# Minibinder mutations against a Bacillaceae single-stranded DNA-binding protein

Target, single-stranded DNA-binding protein from Bacillaceae (possibly one domain of it): MINHVVILGRLTKTPMLQTTNSGKKSTFISIATTTYNVHMKRNKTNYVSIKLWGQTAEYVVKKGKKGMEVSVEGILKTSSYVNEQDKQVFVTEVVAENVHLITSQFDETAQNVSNSNASEFEKFVNALQ

Starting minibinder, 63 residues: QRLFRLMRALIRSKPRLRELARRPGARVHISFDRRTNTITFLVQFRDRRGRWRAAVFRFRLLQ

The site combined target strands, notably the stretch from Asn98 to Asp107, with the following loop and a helix carrying Phe121, Phe124 and Leu128. In the starting design, the binder's third strand paired with that stretch backbone to backbone. Its first helix lay against the target's His4, Leu8 and Glu73, and its second strand met the target's helical phenylalanines.

All structures and binding effects described here were computed, and none was measured.

## Strand 1, the C-terminal loop and helix 1

The binder mutation Ile30Ala ranked about the same as the starting design, which remained the running best. Neither side chain at this strand 1 position made steady contact with the target, so shortening it removed no direct interaction.

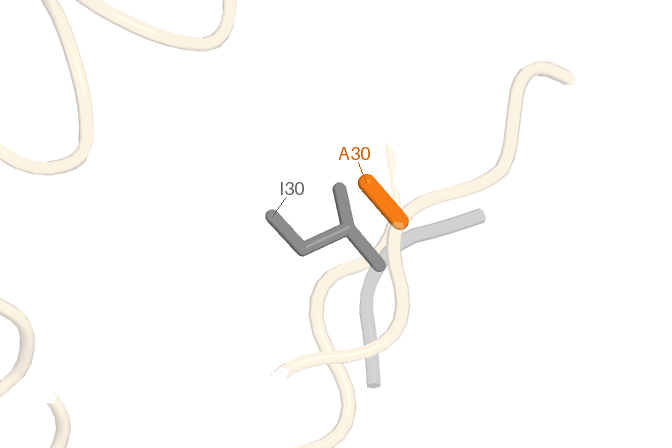
Ile30Ala, with no target residue near enough to draw; close-ups show the old side chain in gray, the new one in orange and target residues in blue. Each close-up shows one of several predicted models, with close polar atoms joined by dashes; some don't hold up in repeat predictions, and the text doesn't count them.

Leu62Pro, in the binder's C-terminal loop, was predicted to impair binding and was dropped. Leu62 had packed against the target's Leu101 and Thr103, while its backbone hydrogen-bonded to target Tyr59 and the Leu101 backbone. The mutant could not be placed on the target with confidence. Proline lacks an amide hydrogen and restricts the backbone, so it may have disrupted this extension of the strand pairing.

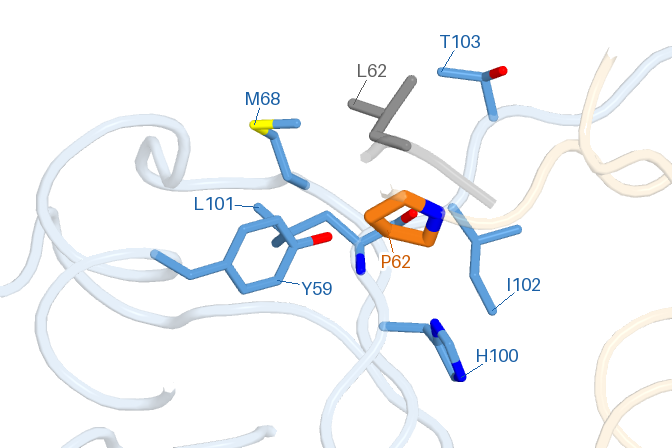
Leu62Pro laid onto the earlier design's pose, with target Tyr59, Met68 and His100 through Thr103.

Arg8Leu left predicted affinity essentially unchanged and was not kept. This position in binder helix 1 had no lasting target contact with either side chain, which probably explains why trading a charge for a hydrophobic group mattered so little.

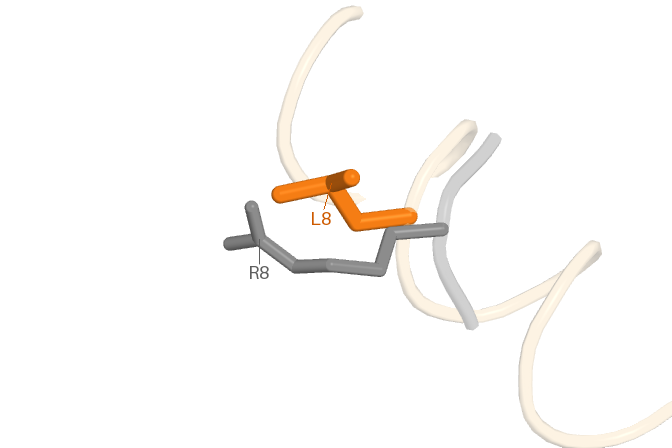
Arg8Leu, with no target residue close enough to appear.

Leu10Ala, on the same helix, ranked far worse and was discarded. The binder's Leu10 had rested on the target's Leu8, and the alanine mutant yielded no reliable bound structure. A methyl group was probably too short to maintain that hydrophobic contact, and it may also have supported the helix less well.

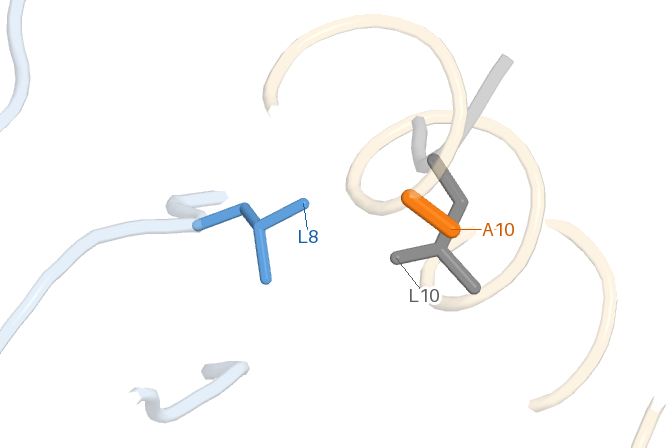
Leu10Ala superimposed on the earlier design's pose, beside target Leu8.

Leu10Ile was computed to be roughly neutral, so the starting design stayed in place. Isoleucine only grazed the target's Leu8, and binder Val56 lost its packing against target Leu128. Read alongside the alanine mutant, this suggested that hydrophobic bulk at position 10 mattered more than the exact fit against Leu8.

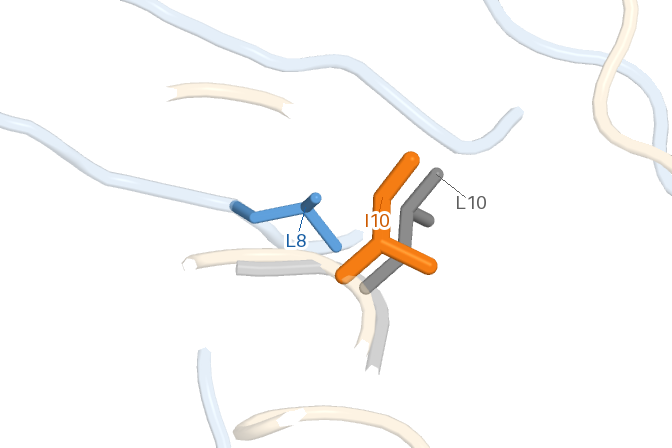
Leu10Ile next to target Leu8.

## Strands 2 and 3 beside the target's loop and helix

Gln44Ile, on binder strand 2, made no clear difference to predicted binding and was not adopted. Glutamine had packed against the target's Phe121, and isoleucine reached Phe124 as well. A hydrophobic, strand-favoring residue looks well suited to those rings, but binder Val56 again lost contact with target Leu128, possibly offsetting any gain.

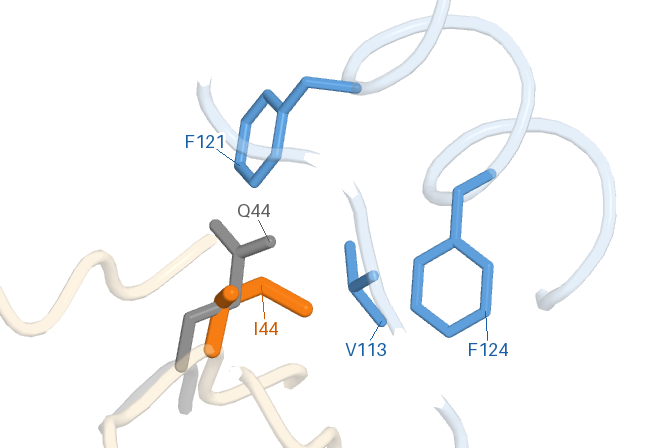
Gln44Ile with target Val113, Phe121 and Phe124.

Arg53Gln ranked level with the running best and was set aside. The side chain, on binder strand 3, shifted its packing from the target's Ala110 to Gln111. Binder Arg58 gained a salt bridge with target Asp107, while binder Leu42, Gln44 and Val56 lost contacts with target Val125, Phe121 and Leu128, respectively. The interface thus rearranged without a net predicted benefit.

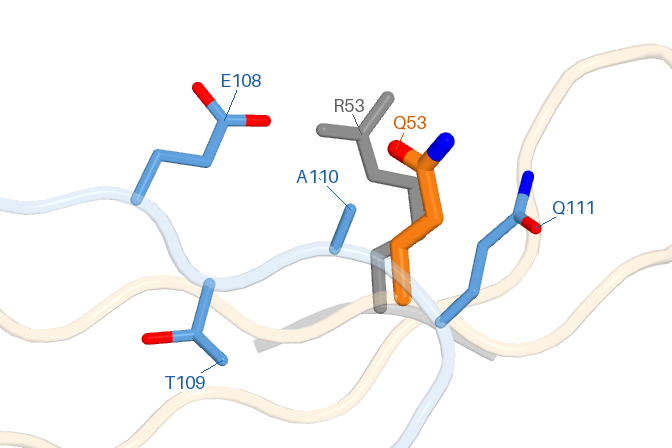
Arg53Gln alongside target Glu108, Thr109, Ala110 and Gln111.

With Arg53Glu, predicted affinity again held about steady, and arginine was retained. Glutamate merely brushed the target's Ala110 and Gln111. Since positive, neutral and negative side chains all ranked alike, position 53 appeared to contribute little through either charge or packing.

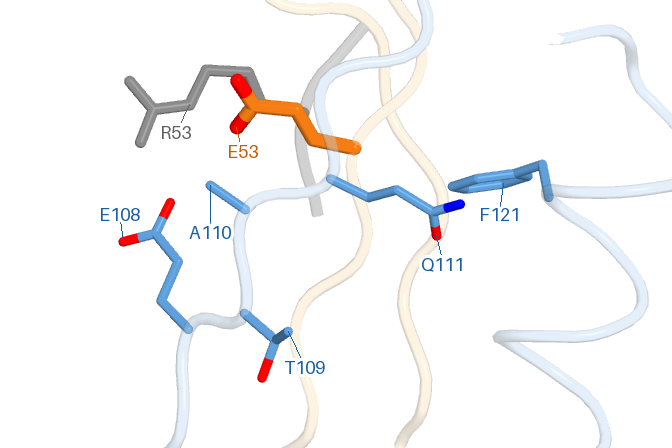
Arg53Glu with target Glu108 through Gln111 and Phe121.

Phe45Tyr was predicted to improve binding and became the running best. The phenylalanine on binder strand 2 had made only glancing contact with the target's Glu108, whereas tyrosine formed a hydrogen bond to it. The added hydroxyl plausibly gave this acidic residue a polar partner while preserving the aromatic ring.

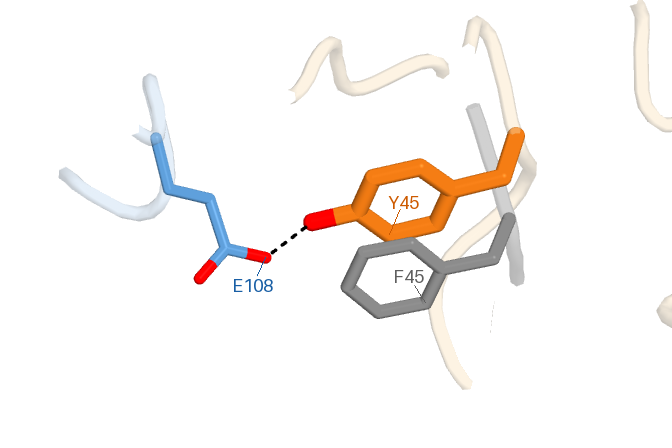
Phe45Tyr beside target Glu108.

Gln44Leu, made on the Tyr45 design, was computed to be unfavorable and was not carried forward. Leucine kept the packing against the target's Phe121 and added contact with Val113, so the contacts did not explain the decline. Leucine favors strands less than isoleucine does, which may have mattered, although the two were tried on different backgrounds. Neither made a case for a more hydrophobic position 44.

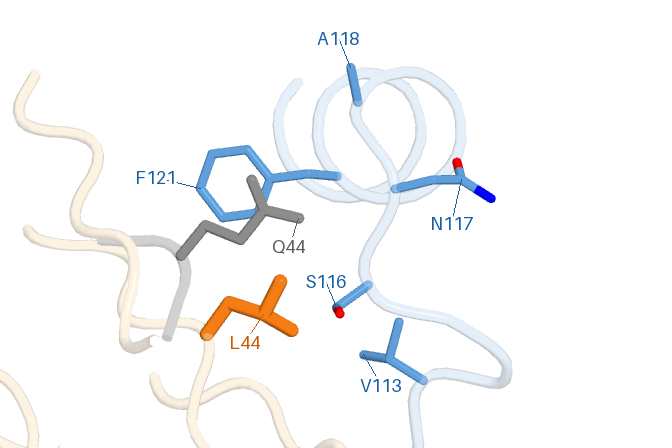
Gln44Leu with target Val113, Ser116, Asn117, Ala118 and Phe121.

## Helix 1, strand 1 and the strand-pairing edge

Ala9Leu ranked better and joined Tyr45 in the running best. Alanine, in binder helix 1, had scarcely reached the target's Leu8, while leucine packed against target Val6. Binder Phe59 also gained contact with target Phe106, although binder Arg16 lost its packing on that ring and Leu42 parted from target Val125. The longer side chain may have helped by covering more of the hydrophobic face of the target's sheet.

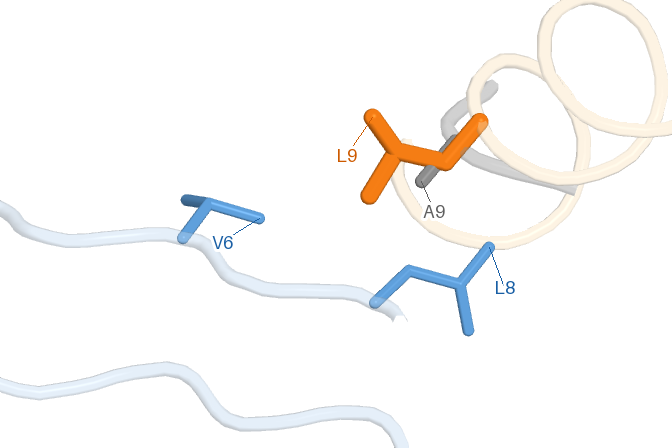
Ala9Leu with target Val6 and Leu8.

Ile30Ala, now made on the design carrying Leu9 and Tyr45, gave lower predicted affinity and was rejected. Position 30 still had no steady target contact. Elsewhere, binder Leu6 gained packing on target Ile102 and Leu42 regained Val125, while binder Arg5 lost packing on target Glu73. The effect was presumably indirect, perhaps through the binder's own fold, and a mutation that was neutral on one background proved costly on another.

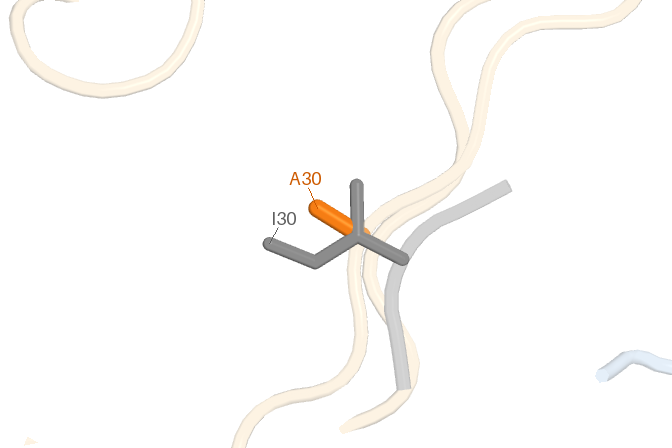
Ile30Ala, with no target residue within drawing range.

Leu62Met ranked worse, so leucine stayed. Methionine preserved the backbone hydrogen bonds to the target's Tyr59 and Leu101 and the packing on Leu101 and Thr103. It also reached target Lys63, and binder Arg5 gained contact with target Val6. No lost contact accounted for the result, but the more flexible methionine may have fitted less snugly than branched leucine.

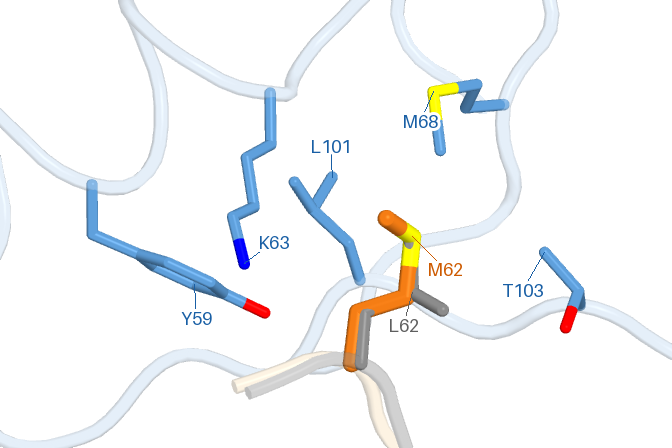
Leu62Met with target Tyr59, Lys63, Met68, Leu101 and Thr103.

Ile11Phe was computed to be favorable and was carried forward with Leu9 and Tyr45. Neither residue at this binder helix 1 position touched the target consistently. Binder Tyr45 even lost its hydrogen bond to target Glu108, and binder Ala54 lost its backbone bond to target Thr109. The contacts did not explain the gain, and better packing within the binder was only a possibility.

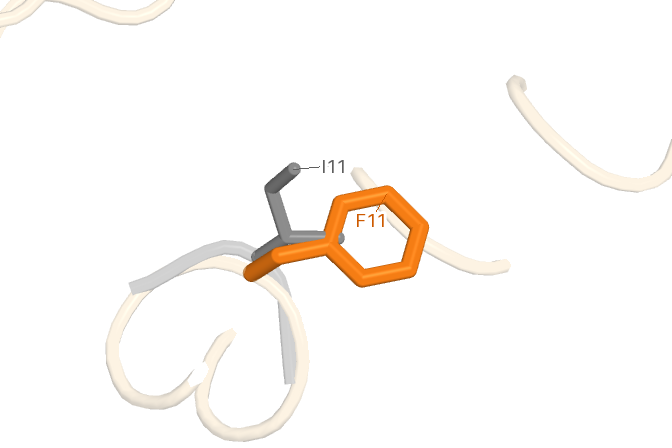
Ile11Phe, with no target residue near enough to be shown.

Leu61Tyr, at the end of binder strand 3, was predicted to impair binding severely and was dropped. Leucine had packed against the target's His100 and Ile102, but tyrosine retained only His100. Binder Arg2 lost its packing and salt bridge with target Glu73, and binder Leu62 lost packing on target Thr103, although binder Arg60 gained a backbone hydrogen bond to that threonine. The larger, more polar ring probably fitted poorly and disturbed the surrounding interface.

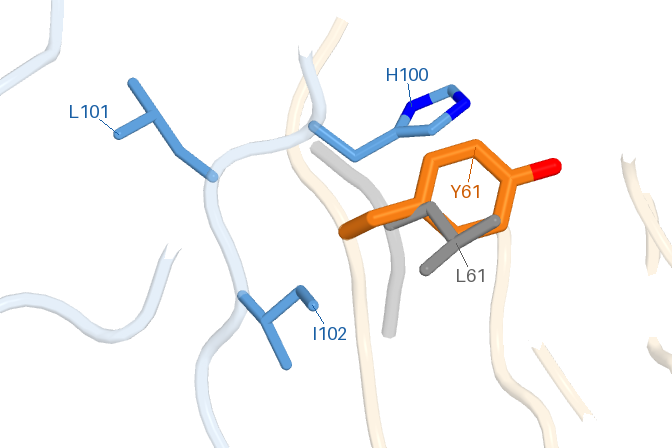
Leu61Tyr with target His100, Leu101 and Ile102.

Val56Tyr ranked about even with the running best and was not kept. Both residues, on binder strand 3, hydrogen-bonded to the target's Asp107 backbone to backbone, but tyrosine gave up valine's packing against target Phe124. The backbone pairing seemed to matter more here than the side chain.

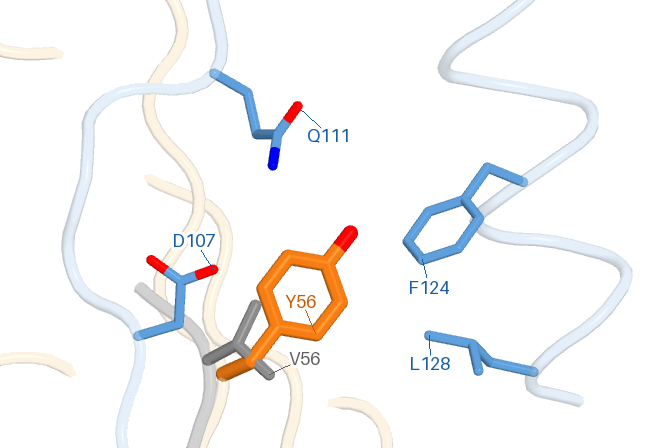
Val56Tyr with target Asp107, Gln111, Phe124 and Leu128.

## The interface as a whole

The best design overall carried Ala9Leu + Ile11Phe + Phe45Tyr. It ranked far better than the start, and its interface was predicted with confidence.

Final design: QRLFRLMRLLFRSKPRLRELARRPGARVHISFDRRTNTITFLVQYRDRRGRWRAAVFRFRLLQ

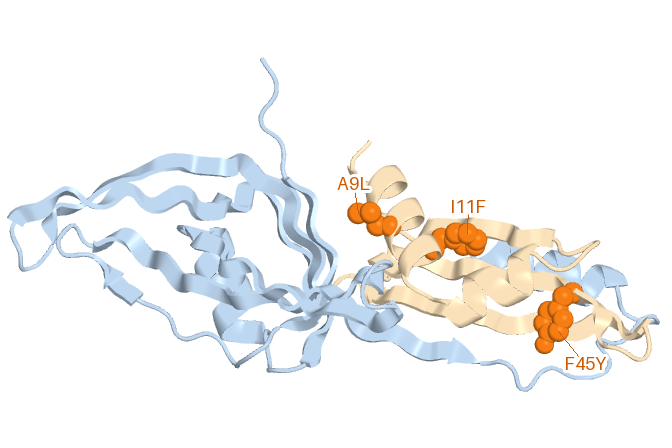
The final complex, with the target in pale blue, the binder in pale orange and the side chains that differ from the start as orange spheres.

The predictions favored a binder that extended the target's sheet, with binder Val56, Arg58, Arg60 and Leu62 pairing through their backbones with target Asp107, Gln105, Thr103 and Leu101. Hydrophobic side chains flanked that pairing: binder Phe57 and Phe59 lay on target Phe106, Leu61 on His100 and Ile102, and Leu42 on Phe121 and Phe124. Binder Arg2 and Arg5 formed salt bridges with target Glu73, Lys14 with Glu69, and Arg16 with Glu108, although these basic residues were never mutated.

Among the binder positions tested, the predictions favored leucine at 61 and 62 and a bulky aliphatic residue at 10, facing target Leu8. They also favored Leu9, Phe11 and Tyr45, though none held a steady target contact in the final model, so part of their benefit may have been indirect. Positions 8, 53 and 56 tolerated the replacements tried. The predictions argued against alanine at 10, tyrosine at 61, proline or methionine at 62, leucine at 44 and, once Leu9 and Tyr45 were present, alanine at 30.